Nanobody replacements against the UPF0122 protein CLH_1195

Target, UPF0122 protein CLH_1195 from Clostridium botulinum: MEDRVEISMLMDLYSSLLTEKQRSVMALYYDDDLSLAEIAELNKTSRQAIHDLIKRCDKQLLSYESKLNLLQKSMRKEKYIMNFLEELKEKYSVSDKDYLMFKEKLENL

Starting nanobody, numbered sequentially along the chain: QLQLVESGGGLVQAGGSMRLSCAASRNIVLKYMGWHRQAPGKQRELVAKIDNLDPTYADSVKGRFTISRDNTKNTVYLQMNSLKVEDTAVYYCAAEILVSGRLYWGQGTQVTVSS

Predicted structure:
């Protein structure tokens, strides 16, 4: 559970650093919930080869994060934005509509 | 399940130095790693923590202790210099999982500073 959510977030950040084959297999497994056997059939290879590819991609994504920290920075930035907007809402009586609009604009920077 | 393994404790004379290390058993993204300590009859207190490269220290150890982290190995180190008798405690490694926020603790390593 934790590993699946974490890998999904890392894919959002780092998938451009993977090969097209790696991205395809990872999407089938993590996004489309296909079994290793189903993916192996689609790729005309063994279940073990698909398992090994997925495990290597998992490690690769974790290695990128250990060096680049994009996930940690993104989650820290989101926390700072939320705290800042809550402080503004409290001090300046910002409407709920405007609060949500500002939050969306800041999160899409 | 995450396990944290401490090493490096022991006996040292006042004014001496000691280095603690702690390794996480799994390759997972940790928000931060750090050290707490518990002296006999006292409550556990934060000594130092580091998220990525941003350390935080208790006032009692600033300038004497240095925390560092090797994210590629999920390992944290605590360099303790100019040790004092009051630094005597069991030192516990701690780590927080980034995504879940769940906190894990090591078994602890004894540090004893003799006068």
């Amino acid at each position: 559970m934790e590993d699946r959510v974490e890998i999904s977030m890392l894919m959002d950040l780092y998938s451009s650093l993977l090969t097209e084959k790696q991205r395809s297999v990872m999407a089938l497994y993590y996004d489309d919930d296909l079994s290793l056997a189903e993916i192996a059939e689609l790729n005309k290879t063994s279940r073990q080869a698909i398992h090994d590819l997925i495990k290597r991609c998992d490690k690769q994504l974790l290695s990128y994060e250990s060096k680049l920290n994009l996930l940690q920075k993104s989650m820290r930035k989101e926390k700072y934005i939320m705290n800042f907007l809550e402080e503004l809402k409290e001090k300046y009586s910002v409407s709920d509509k405007d609060y949500l609009m500002f939050k969306e604009k800041l999160e899409n920077l | 399940q995450l396990q944290l393994v401490e090493s490096g404790g022991g006996l040292v004379q006042a004014g001496g130095s000691m280095r603690l290390s702690c390794a996480a058993s799994r390759n997972i993204v940790l928000k931060y790693m750090g050290w707490h300590r518990q002296a006999p009859g006292k409550q556990r207190e934060l000594v130092a923590k580091i998220d990525n490269l941003d350390p935080t220290y208790a006032d009692s150890v600033k300038g004497r202790f240095t925390i560092s982290r090797d994210n590629t190995k999920n390992t944290v180190y605590l360099q303790m210099n100019s040790l004092k008798v009051e630094d005597t405690a069991v030192y516990y490694c701690a780590a927080e999982i980034l995504v879940s926020g769940r906190l894990y603790w090591g078994q602890g390593t004894q540090v004893t500073v003799s006068s």

All structures and outcomes here are computed predictions, untested by experiment.

Candidate 1 makes the replacements I97R and L98I in the binder's CDR3 and ranks lower than the starting design, which remains the parent sequence. Position 97 gains a positive charge and position 98 changes its branching. Neither design has a reliable placement on the target, so contacts cannot explain the drop.

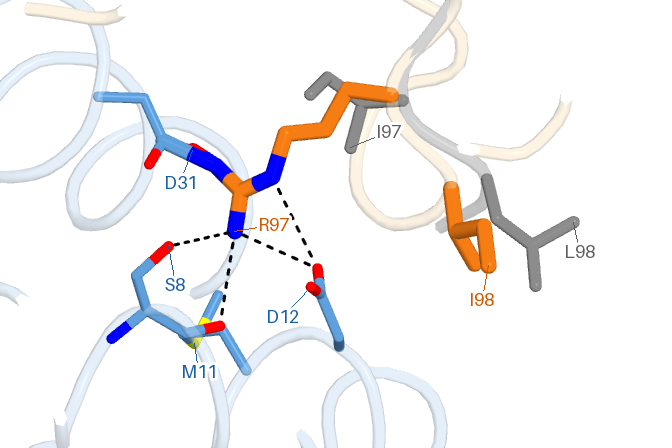
Binder I97R and L98I, with the old binder laid onto the new pose, show old side chains in gray, new ones in orange and target S8, M11, D12 and D31 in blue. In every panel, a dashed line is a polar contact in that particular model; the description keeps to bonds found in a majority of the models.

Candidate 2, with R26K in CDR1 and D51Q in CDR2, underperforms in silico and is dropped. One replacement keeps a positive charge and the other removes a negative one, but the binding geometry stays uncertain.

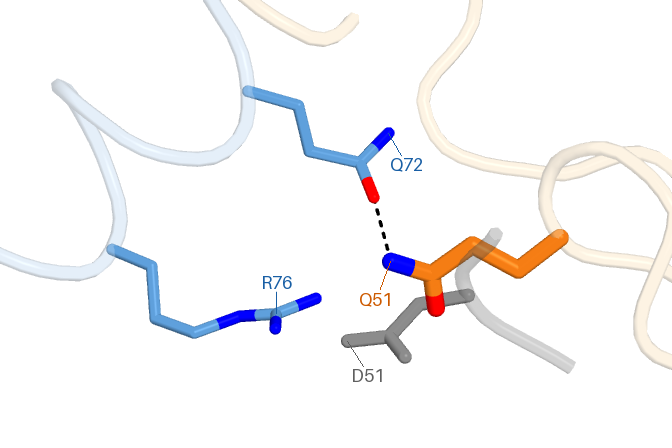
Binder D51Q is shown with target Q72 and R76.

Candidate 3 pairs N52T in CDR2 with L98Y and is computed to be unfavorable. A small hydroxyl-bearing side chain and an aromatic ring still leave the binder without a dependable pose, and neither is kept.

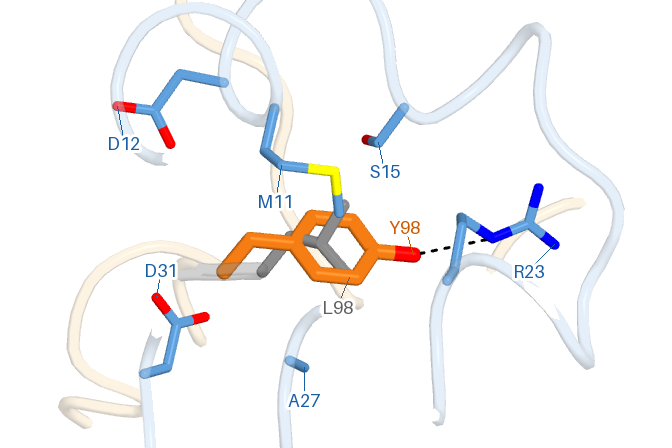
Binder L98Y is shown with target M11, D12, S15, R23, A27 and D31, the old binder overlaid on the new pose.

Candidate 4 combines Y32N in CDR1 with I97R and L98I, and it ranks lower. Again there are no trustworthy contacts to interpret, and the starting design remains the parent sequence.

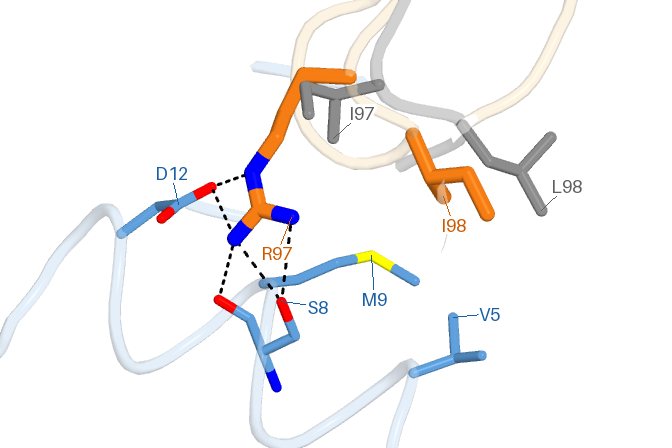
Binder L98I and I97R appear with target V5, S8, M9 and D12, the old binder overlaid on the new pose.

Candidate 5 carries K31Y in CDR1 and L98I, and predicted affinity rises. The binder now settles into a defined pose, with its I98 against target L71 and Q72, a helical surface where a branched hydrocarbon can cover nonpolar atoms. Binder Y31 makes no consistent contact, so any benefit from replacing the lysine is probably indirect. The two effects cannot be separated, and both replacements enter the parent sequence.

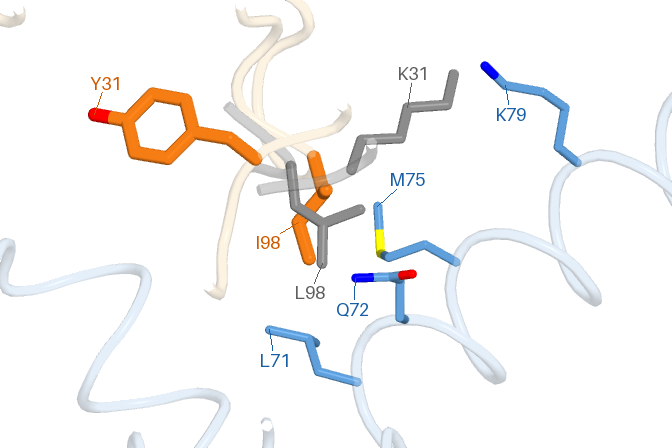
Binder L98I and K31Y are shown with target L71, Q72, M75 and K79.

Candidate 6 adds Y32N, D54E in CDR2 and I97R, outperforms the parent sequence in silico and takes its place. Binder I97 only grazes target E6, whereas R97 forms a salt bridge with it. Binder E54 keeps the salt bridge of D54 to target R76. Binder Y32 brushes target Q72 and M75, and N32 brushes only Q72. Nearby, binder L53 takes over packing on target Q72 from binder N52, which also loses a hydrogen bond to target N69.

The new charge pair is a plausible source of the gain, though it is not isolated. Y32N and I97R also belong to the lower-ranking candidate 4, which suggests that the residues at binder position 31 or 54 matter to the result.

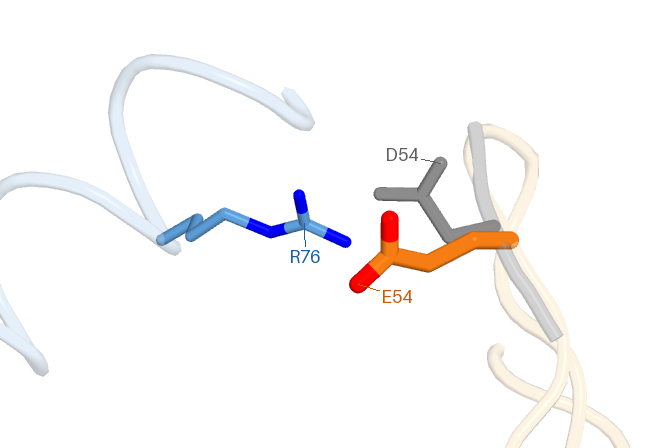
Binder D54E is shown with target R76.

Candidate 7 makes the reversions E54D and I98L and ranks about level, leaving the parent sequence unchanged. Either acid at binder position 54 pairs with target R76. Binder L98 adds target M75 to the L71 and Q72 contacts, and binder R97 gains packing on target E6, but the extra contact brings no evident benefit.

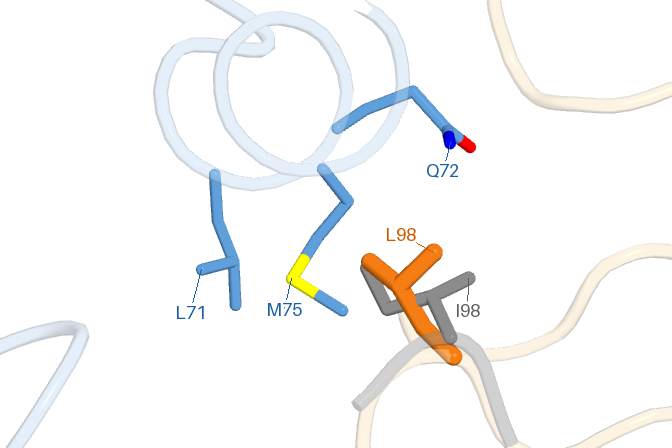
Binder I98L is shown with target L71, Q72 and M75.

Candidate 8 combines E54D, R97K and I98L, and predicted affinity is essentially unchanged. Binder D54 and L98 behave as in candidate 7, while K97 forms salt bridges with target D3 as well as E6. Either long, positive side chain appears to suit this acidic patch. The parent sequence stands.

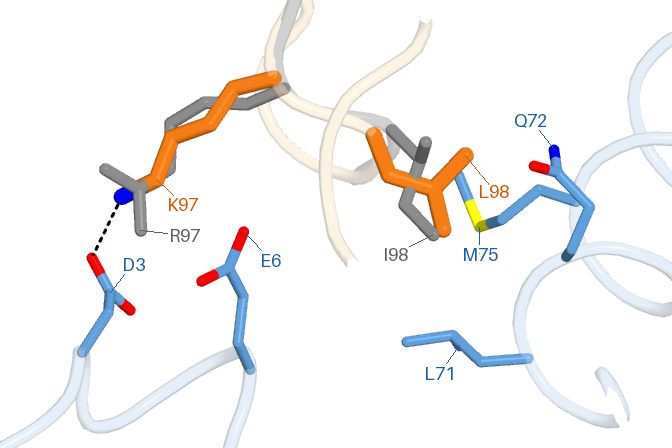
Binder I98L and R97K appear with target D3, E6, L71, Q72 and M75.

Candidate 9, with P55T and T56D in CDR2, is predicted to weaken binding and is set aside. Neither position holds a lasting target contact before or after. Changes appear in CDR3 instead: binder I98 trades target L71 for M75, binder V99 picks up L71, and binder E96 pairs with target K79. Losing proline might loosen CDR2, but the contacts give no clear cause.

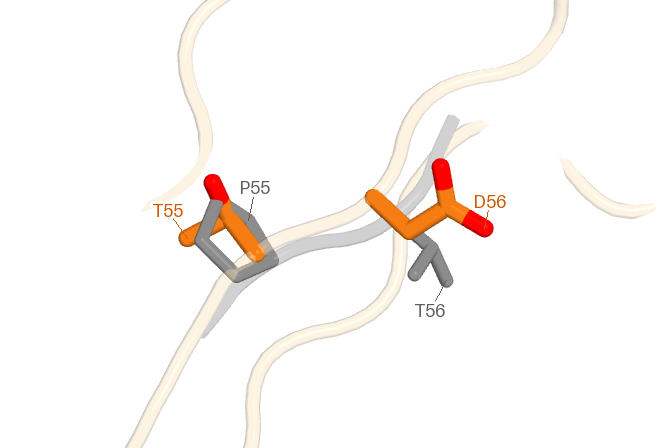
Binder P55T and T56D have no target residue close enough to draw.

Candidate 10 introduces L30I in CDR1 and I98W, and predicted affinity falls sharply. In the parent sequence, which is retained, binder L30 rests on target E6 and L62, and binder I98 on target L71 and Q72. The candidate can no longer be placed with confidence. Tryptophan may be too bulky for its site, or isoleucine's branching near the backbone may disturb CDR1.

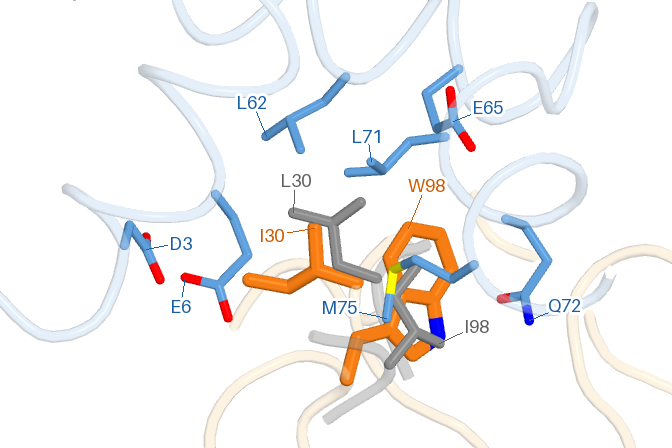
Binder I98W and L30I are shown with target D3, E6, L62, E65, L71, Q72 and M75.

Candidate 11 joins P55T to R102K in CDR3, is computed to be neutral and is not adopted. Both positions remain without a steady target partner. Binder V29 and L30 gain packing on target L62 and L10, respectively, while binder D51 loses a salt bridge to target R76. P55T is tolerated here, which tentatively points to T56D, or its combination with P55T, as the problem in candidate 9.

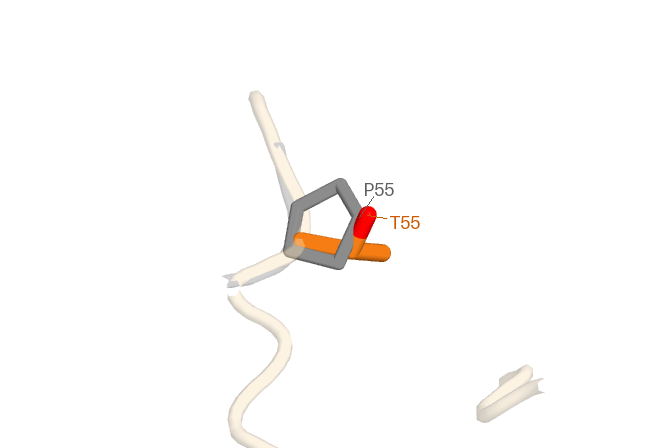
Binder P55T has no target residue near enough to draw.

Candidate 12, with N52T and I98F, ranks lower and is discarded. Binder N52 has a backbone hydrogen bond to target Q72, whereas T52 hydrogen bonds to and lies against target N69. Binder F98 keeps target Q72 but loses L71. Also gone are the packing of binder L53 on target Q72 and the salt bridge from binder E54 to target R76. These losses may outweigh the gains, which include a hydrogen bond from binder D51 to target Q72.

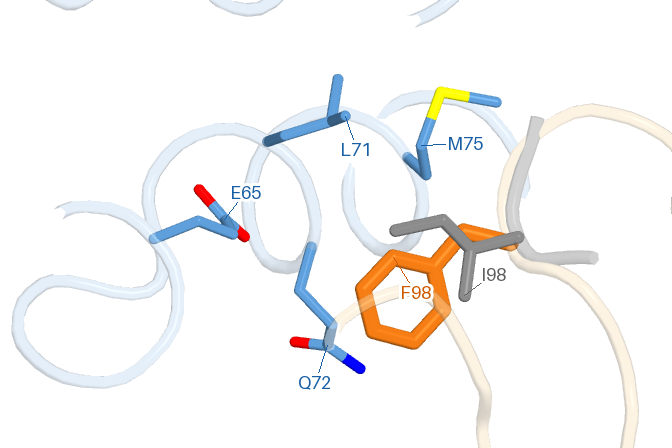
Binder I98F is shown with target E65, L71, Q72 and M75.

Candidate 13 places R97S and V99F in CDR3 and underperforms in silico, so neither is kept. Short, neutral S97 gives up the salt bridge to target E6. Binder F99 retains valine's contacts with target E6 and M9 and extends to L71 and M75. CDR1 gains contacts, including a salt bridge from binder R26 to target E6, but binder L53 leaves target Q72 and R76, and binder E54 loses its pairing with R76. The broader nonpolar contact seemingly fails to offset these losses, and the larger ring could itself contribute to them.

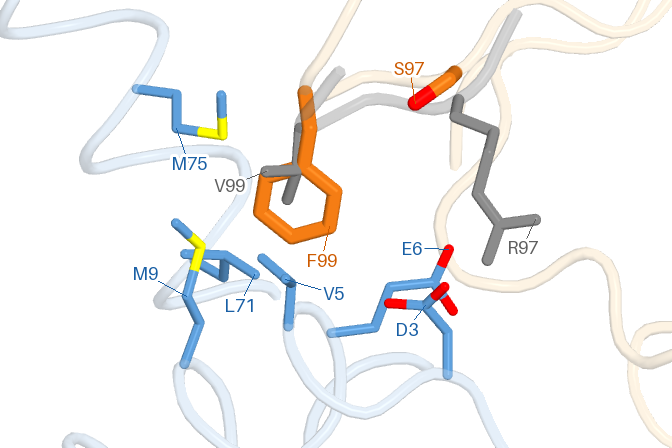
Binder V99F and R97S appear with target D3, V5, E6, M9, L71 and M75.

Candidate 14 carries Y31S and R102K, is predicted to strengthen binding and becomes the parent sequence. Neither position engages the target steadily in either design, so the effect is probably indirect. Binder N27 gains a hydrogen bond to target E2, binder V29 and L30 settle onto target L62 and L10, and binder D51 loses its packing on target Q72. A small residue at 31 may help CDR1 sit better, since R102K also occurs in the neutral candidate 11. That candidate shares the V29 and L30 contacts, however, so they alone do not explain the gain.

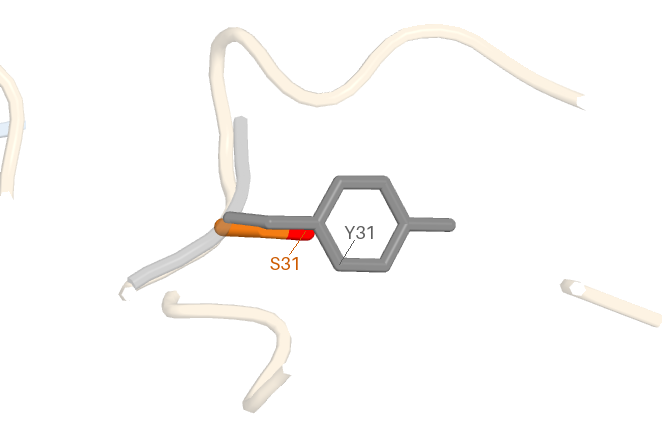
Binder Y31S has no target residue close enough to draw.

Candidate 15, with L53Q and I98L, ranks about the same, and the parent sequence is kept. Binder L53 lies across target N69, Q72, K73 and R76, whereas Q53 offers a hydrogen bond to R76. Binder I98, now against target Q72 alone, gives way to a leucine that also reaches L71 and M75. Binder D51 and N52 gain packing, while binder L30 leaves target E65. The exchanges appear to cancel.

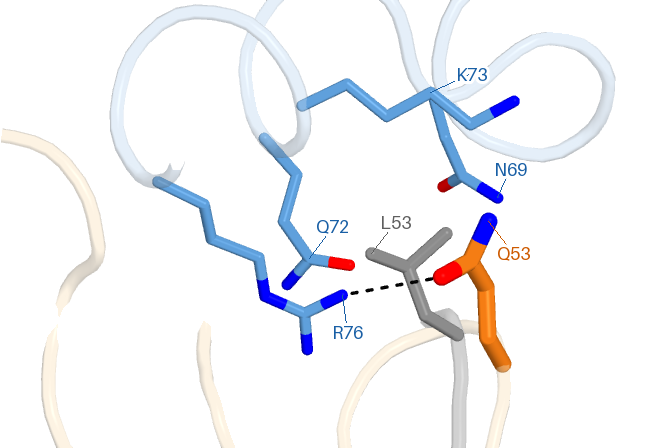
Binder L53Q is shown with target N69, Q72, K73 and R76.

Candidate 16 makes N52S and E54Y, with no appreciable change in predicted affinity, and is not carried forward. Binder S52 preserves asparagine's hydrogen bond to target N69. Binder E54 only skims target R76 in this parent sequence, as does Y54 in the candidate. Binder L53 loses its packing on target Q72, K73 and R76, again suggesting that this contact is dispensable.

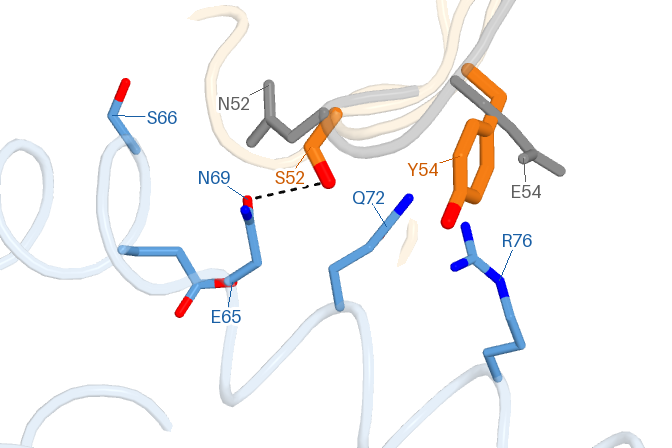
Binder N52S and E54Y appear with target E65, S66, N69, Q72 and R76.

The best design overall is candidate 14: QLQLVESGGGLVQAGGSMRLSCAASRNIVLSNMGWHRQAPGKQRELVAKIDNLEPTYADSVKGRFTISRDNTKNTVYLQMNSLKVEDTAVYYCAAERIVSGKLYWGQGTQVTVSS

It differs from the start by K31S, Y32N, D54E, I97R, L98I and R102K. It ranks far higher than the start, and its predicted interface is moderately confident.

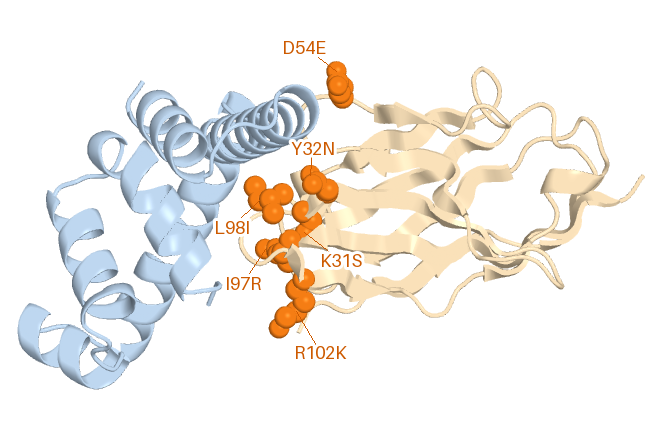
The final complex shows the target in pale blue and the binder in pale orange, with side chains that differ from the start as orange spheres.

Against this largely helical site, the predictions favor a long positive side chain, arginine or lysine, at binder position 97 to meet target E6. Beside it they favor aliphatic residues: isoleucine or leucine at 98 around target Q72 and L71, and valine at 99 on target E6 and M9. In CDR1, binder V29 and L30 cover target L62, L10 and their neighbors. Hydrogen bonds complete the modelled interface, running from binder R26 to the target M1 backbone and from binder N27, N32 and framework N71 to target E2, Q72 and S66, respectively.

CDR2 appears more permissive. A small polar residue at binder position 52 serves target N69, leucine or glutamine is accepted at 53, and 54 need not be acidic in the final context. Serine is the choice at 31 in the best design, despite lacking a steady contact. The predictions argue against aromatic residues at 98, a short neutral residue at 97 together with a bulky one at 99, and the P55T and T56D pair. Each of these cautions rests on combined replacements, so the share of any single side chain remains an inference.